Antibody Fv variants against a LytR/AlgR family response regulator

Target, a LytR/AlgR family transcription factor from Bacteroidota (possibly a single domain): RPSPELPETPYLLVNVNKKRVKIFLADILYIESKKEYINIVTSQQAYLTKYPLGEIDQQLDKARFIRIHRSFIVAKEKIRAFNSAEVEIGGEQIPIGRSYKELVLSMLGEPLG

Starting Fv: VH: EVQLVESGGGLVQPGGSLRLSCAASGFTFSDHNMVWVRQAPGKGLEWVAFIRYDGGQKYYADTMKGRFTISRDNSKNTLYLQMNSLRAEDTAVYYCTRGSLRNMTFDVWGQGTLVTVSS VL: DIQMTQSPSSLSASVGDRVTITCSASSSINEVYWYQQKPGKSPKPWIYRTIFLSSGVPSRFSGSGSGTDFTLTISSLQPEDFATYYCQHNNYTSFTFGQGTKVEIK

The site is mostly strands, including E32, K34, Y37, N39, A46, L48, R80 and E92, with loops contributing N17, S43 to Q45, and G91. Fv residues are marked heavy or light, and unmarked residues belong to the target. Numbering is sequential along each chain. All structures and binding effects here are computed, not measured. Each variant is made from and compared with the reference, the best design so far, initially the starting Fv.

1. If heavy R52L/heavy S100R/light N30Y is applied, predicted binding drops sharply. In the reference, heavy R52 grazes Q44, heavy S100 grazes E92 and light N30 rests against N17. The variant cannot be placed reliably on the target, so contacts cannot show which mutation is responsible.

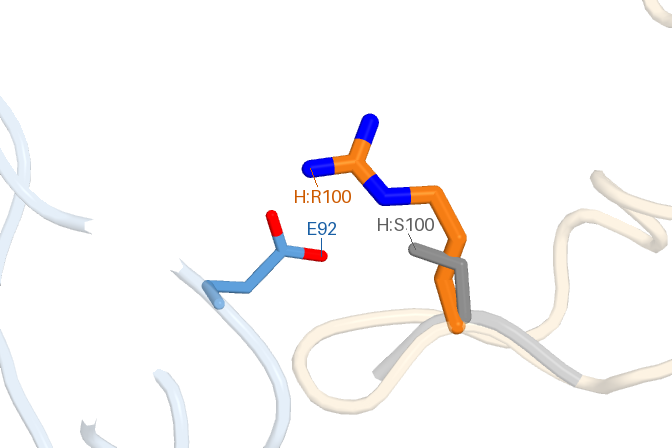
Heavy S100R near target E92, overlaid on the reference pose, with the old side chain gray, the new one orange and the target blue. In every panel, a dashed line is a polar contact in that particular model; a bond that most other predictions lack is treated as absent in the text.

2. The heavy H32W variant shows better predicted binding. The histidine in CDR-H1 lies against G91, whereas the larger tryptophan holds no steady contact. Elsewhere, heavy Y53 gains a hydrogen bond to the S43 backbone and heavy L101 meets Q44, while heavy R102 loses its packing with E92 and heavy M104 leaves Q45 and A46. The benefit may therefore be indirect, through how the loops sit. This becomes the reference.

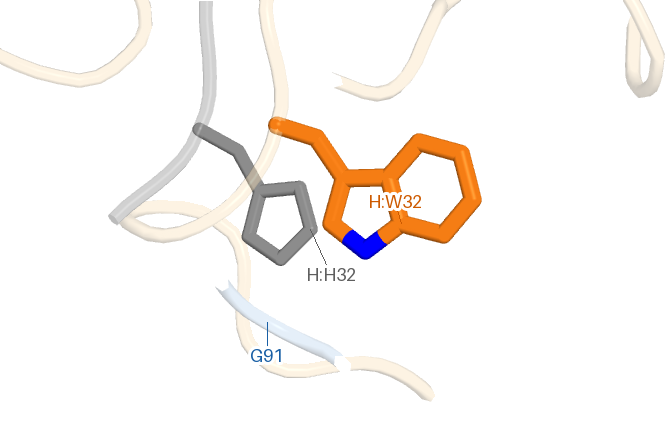
Heavy H32W with target G91.

3. Heavy D31E/light S94T weakens predicted binding. Heavy D31 forms a salt bridge with R80 but sits near the similarly charged E88. The longer glutamate keeps the bridge, avoids E88 and hydrogen-bonds to the G91 backbone. Light position 94 has no steady contact with either side chain. Heavy T28 gains a hydrogen bond to R80 and light F52 loses L48. These contacts do not clearly explain the decline.

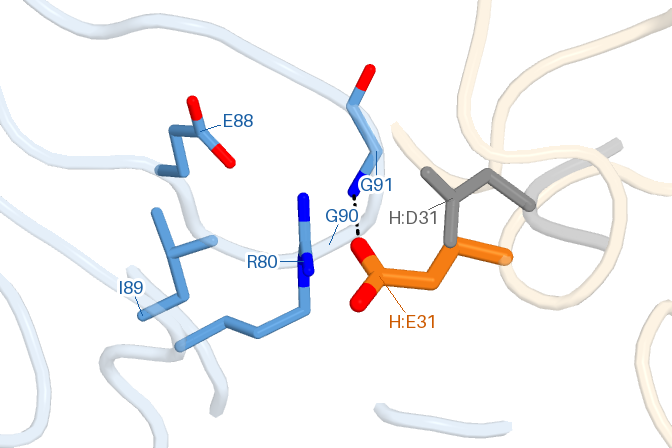
Heavy D31E with target R80 and E88 to G91.

4. With heavy D31E/heavy G99F/light Y92K, predicted binding stays about flat. Heavy E31 again pairs with R80. Heavy F99 makes no lasting contact, but heavy W32 now settles against G91 and E92. Light K92 keeps the tyrosine's contact with Q45 but not with A46. Hydrogen bonds from heavy R52 to Q44, heavy Y53 to S43 and light N30 to N17 disappear, so gains and losses may cancel. The reference stands.

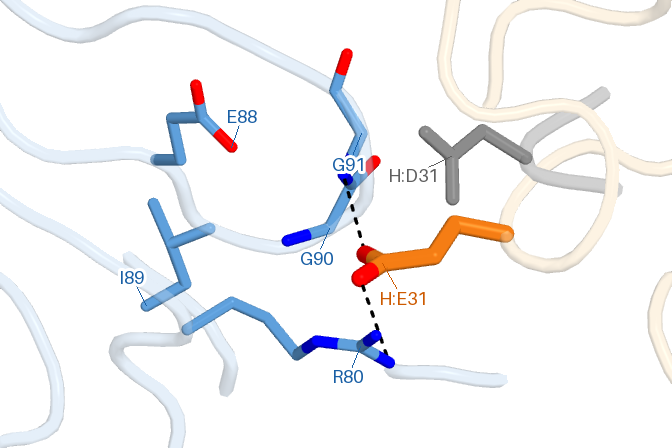
Heavy D31E among target R80, E88, I89, G90 and G91.

5. The heavy D31E/light F95Y variant shows poorer predicted binding. The glutamate keeps the R80 bridge and adds the G91 backbone bond, while neither aromatic at light position 95 engages the target. Heavy R102 and heavy M104 regain packing, but heavy R52 loses its hydrogen bond to Q44. No clear cause emerges, and neither mutation is kept.

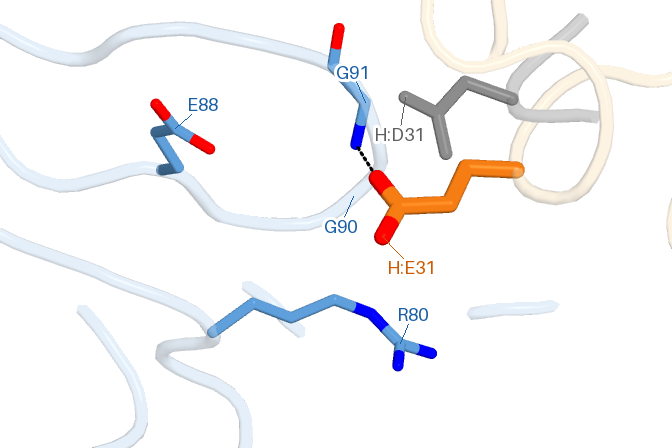
Heavy D31E with target R80, E88, G90 and G91.

6. Heavy D31Q/light N30V/light R49L greatly weakens predicted binding, and no dependable pose emerges. Glutamine lacks the charge that pairs with R80, and valine cannot replace the light N30 hydrogen bond to N17. Leucine likewise cannot reproduce the bonds from light R49 to N39 and the A46 backbone. Any of these polar losses could contribute.

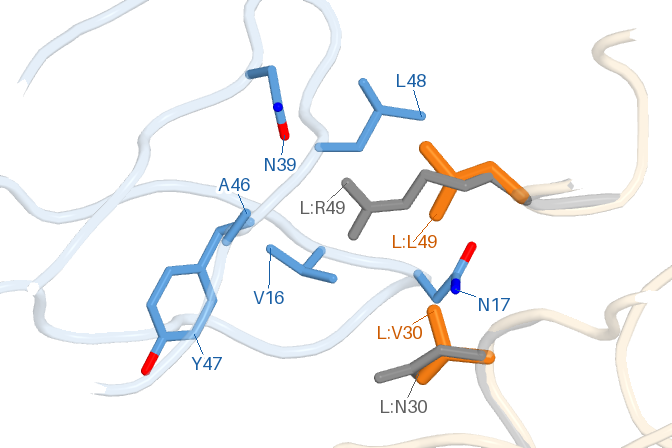
Light R49L/N30V overlaid on the reference pose, near target N17, N39, A46 and L48.

7. If heavy L101I/light R49V/light N91Y is applied, predicted binding falls steeply. In the reference, heavy L101 lies against S43 and Q44, and light N91 only brushes Q45. The variant's pose is uncertain. As in variant 6, a shorter hydrophobic residue replaces light R49, which makes the loss of its hydrogen bonds a plausible cause, though neither variant isolates it.

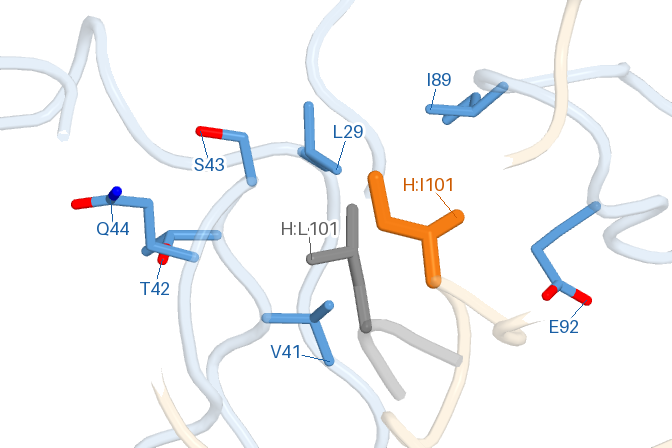
Heavy L101I with target V41, T42, S43, Q44 and E92.

8. The heavy R102Y/light N91T variant shows much poorer predicted binding and has no trustworthy pose. Heavy R102 in CDR-H3 bridges the acids E32 and E92 and makes a backbone hydrogen bond to N39. Neutral tyrosine cannot form those salt bridges, which probably matters. However, light N91, despite its marginal contact with Q45, also changes both here and in variant 7.

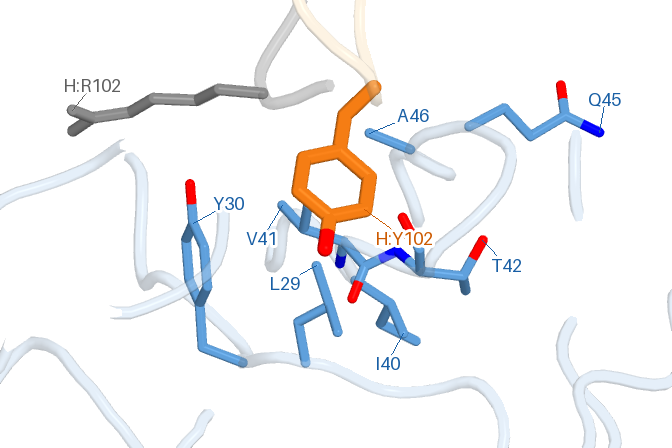
Heavy R102Y overlaid on the reference pose, near target Y30, V41, Q45 and A46.

9. Heavy Y53L/G99F strengthens predicted binding. The leucine in CDR-H2 gives up the tyrosine's bond to the S43 backbone, and neither new residue holds a target contact. Heavy W32 gains packing against G91 and E92, and heavy R102 against Y30, while heavy L101 leaves Q44. The same tryptophan contacts accompany heavy F99 in variant 4, suggesting that the phenylalanine helps position that ring, although neither mutation is tested alone. This becomes the reference.

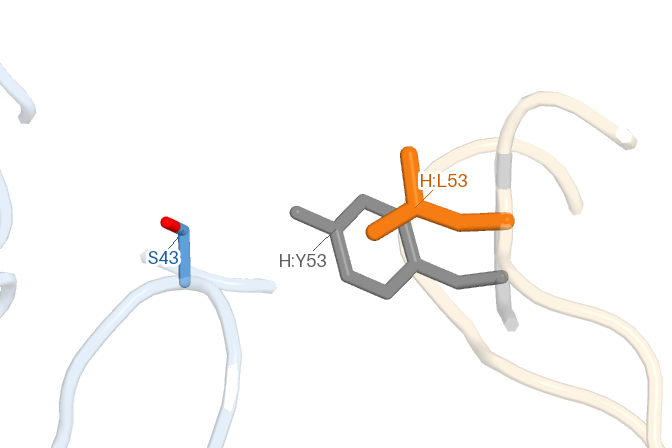
Heavy Y53L with target S43.

10. With heavy D31E/light N90R/light F95Y, predicted binding stays roughly level. The glutamate adds packing against R80 to the existing salt bridge, and both CDR-L3 positions remain without steady contacts. Heavy R102 loses packing with E92, light Y92 loses packing with Q45, and light R49 loses its bond to N39, at no evident net cost. The reference stands.

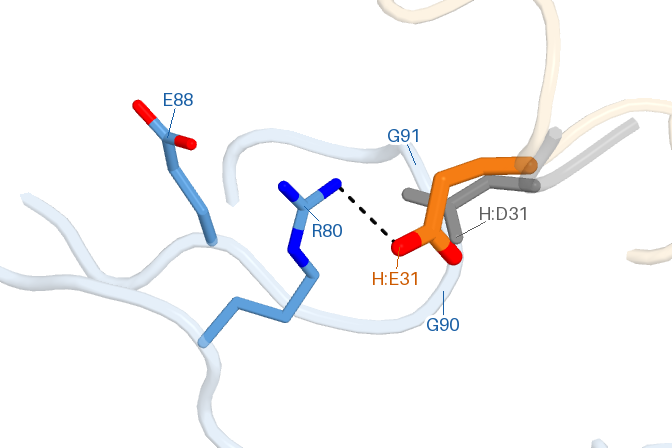
Heavy D31E beside target R80, E88, G90 and G91.

11. The heavy D31E variant shows essentially unchanged predicted binding and is not kept. Glutamate retains the salt bridge, lies along R80, avoids E88 and bonds to the G91 backbone, so more attractive contacts need not mean a better design. This hints that the light mutations contribute to the declines in variants 3 and 5, though those use an earlier reference.

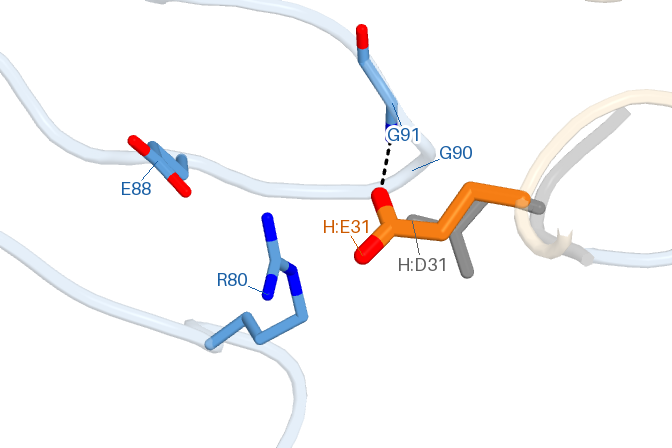
Heavy D31E and target R80, E88, G90 and G91.

12. Heavy D31E/light N91S leaves predicted binding about as it is. The glutamate again engages R80 and G91, and heavy R102 loses packing with E92. Neither asparagine nor serine at light position 91 holds a contact here, so a small polar replacement appears tolerated. The reference is unchanged.

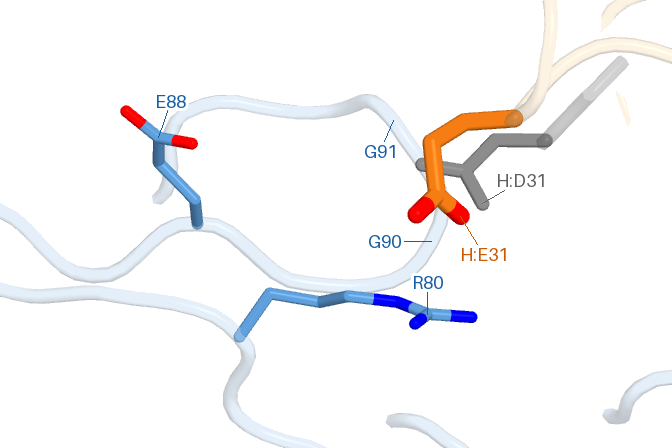
Heavy D31E near target R80, E88, G90 and G91.

13. If light Y92K is applied, predicted binding stays about flat. Lysine still lies against Q45 but lacks the tyrosine's hydrogen bond to it. Heavy R102 loses packing with Y30 and E92, and light R49 its bond to N39. The aromatic ring seems dispensable, but lysine offers no advantage and is not kept.

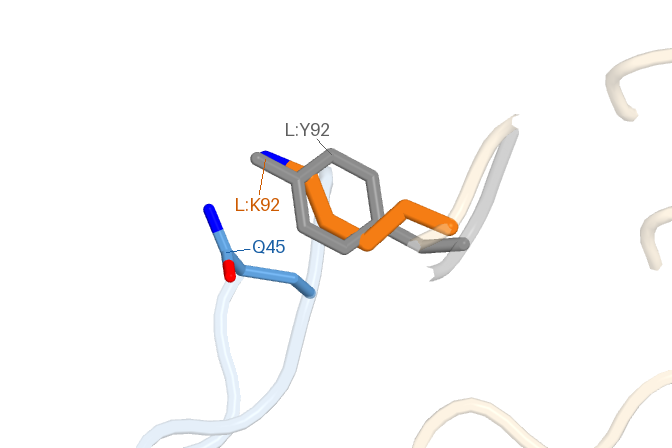
Light Y92K with target Q45.

14. The heavy D31E/heavy T105A/light Y92N variant shows better predicted binding. Heavy E31 keeps the salt bridge and fits against R80, G90 and G91. The compact amide of light N92 trades the tyrosine's Q45 contacts for a hydrogen bond to the Q44 backbone. Heavy position 105 has no steady contact before or after, and the peripheral losses of variant 13 recur. Since heavy D31E alone is neutral, the gain probably needs one or both of the other mutations. All three enter the reference.

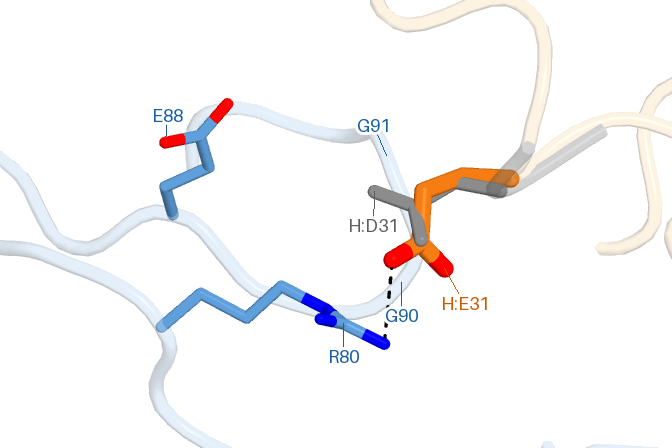
Heavy D31E alongside target R80, E88, G90 and G91.

15. Heavy W32Y/S100D greatly weakens predicted binding. Tyrosine exchanges the tryptophan's packing against G91 and E92 for a G91 backbone bond, and aspartate puts a negative charge beside E92. Heavy E31 also loses packing with R80, and new contacts with V41, N17 and N39 do not compensate. The smaller ring may be responsible. Alternatively, given the arginine in variant 1, heavy position 100 may tolerate larger, charged residues poorly.

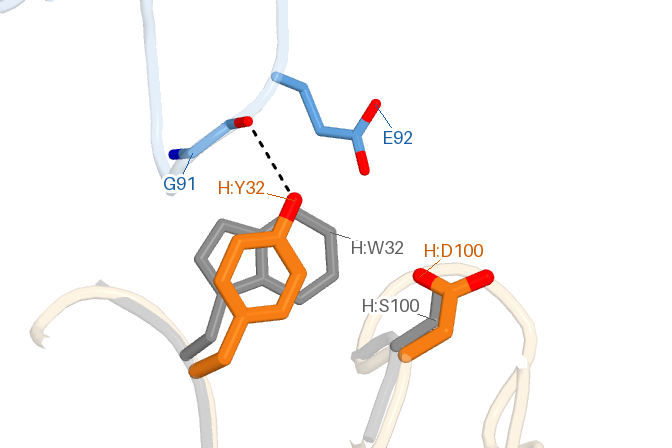
Heavy W32Y/S100D with target G91 and E92.

The best design is variant 14, which carries heavy D31E/H32W/Y53L/G99F/T105A and light Y92N. It has a confidently modelled interface and is predicted to bind far better than the starting Fv.

Its sequence: VH: EVQLVESGGGLVQPGGSLRLSCAASGFTFSEWNMVWVRQAPGKGLEWVAFIRLDGGQKYYADTMKGRFTISRDNSKNTLYLQMNSLRAEDTAVYYCTRFSLRNMAFDVWGQGTLVTVSS VL: DIQMTQSPSSLSASVGDRVTITCSASSSINEVYWYQQKPGKSPKPWIYRTIFLSSGVPSRFSGSGSGTDFTLTISSLQPEDFATYYCQHNNNTSFTFGQGTKVEIK

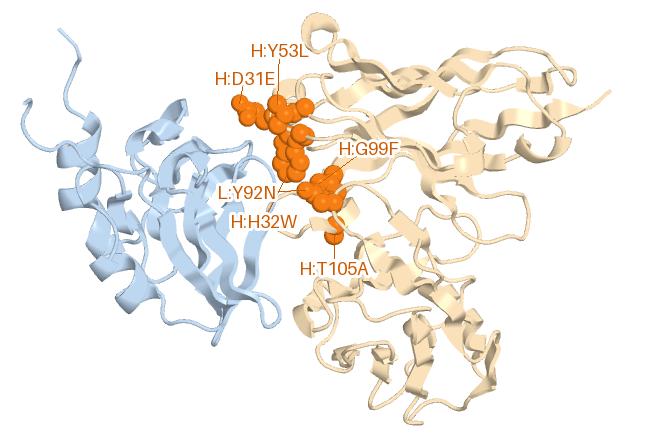
The whole final complex, with the target pale blue, the Fv pale orange and side chains that differ from the start as orange spheres.

The predictions favor a binder that matches this target's charges, with arginine at heavy 102 for E32 and E92, and either acid at heavy 31 for R80. They favor tryptophan at heavy 32 over G91 and E92, possibly supported by heavy F99, while hydrophobic heavy L101 and heavy M104 cover Q44 to A46. Light R49 and light N92 supply polar groups to the target backbone. Aromatic light Y48 and light F52, never varied, cover K34, Y37 and L48, and light N30 meets N17.

The changes to avoid are neutralizing heavy R102, making light R49 hydrophobic, shrinking heavy W32 to tyrosine, charging heavy S100, and replacing light N30 with valine or tyrosine. Each appears only alongside other mutations, so these cautions remain inferences.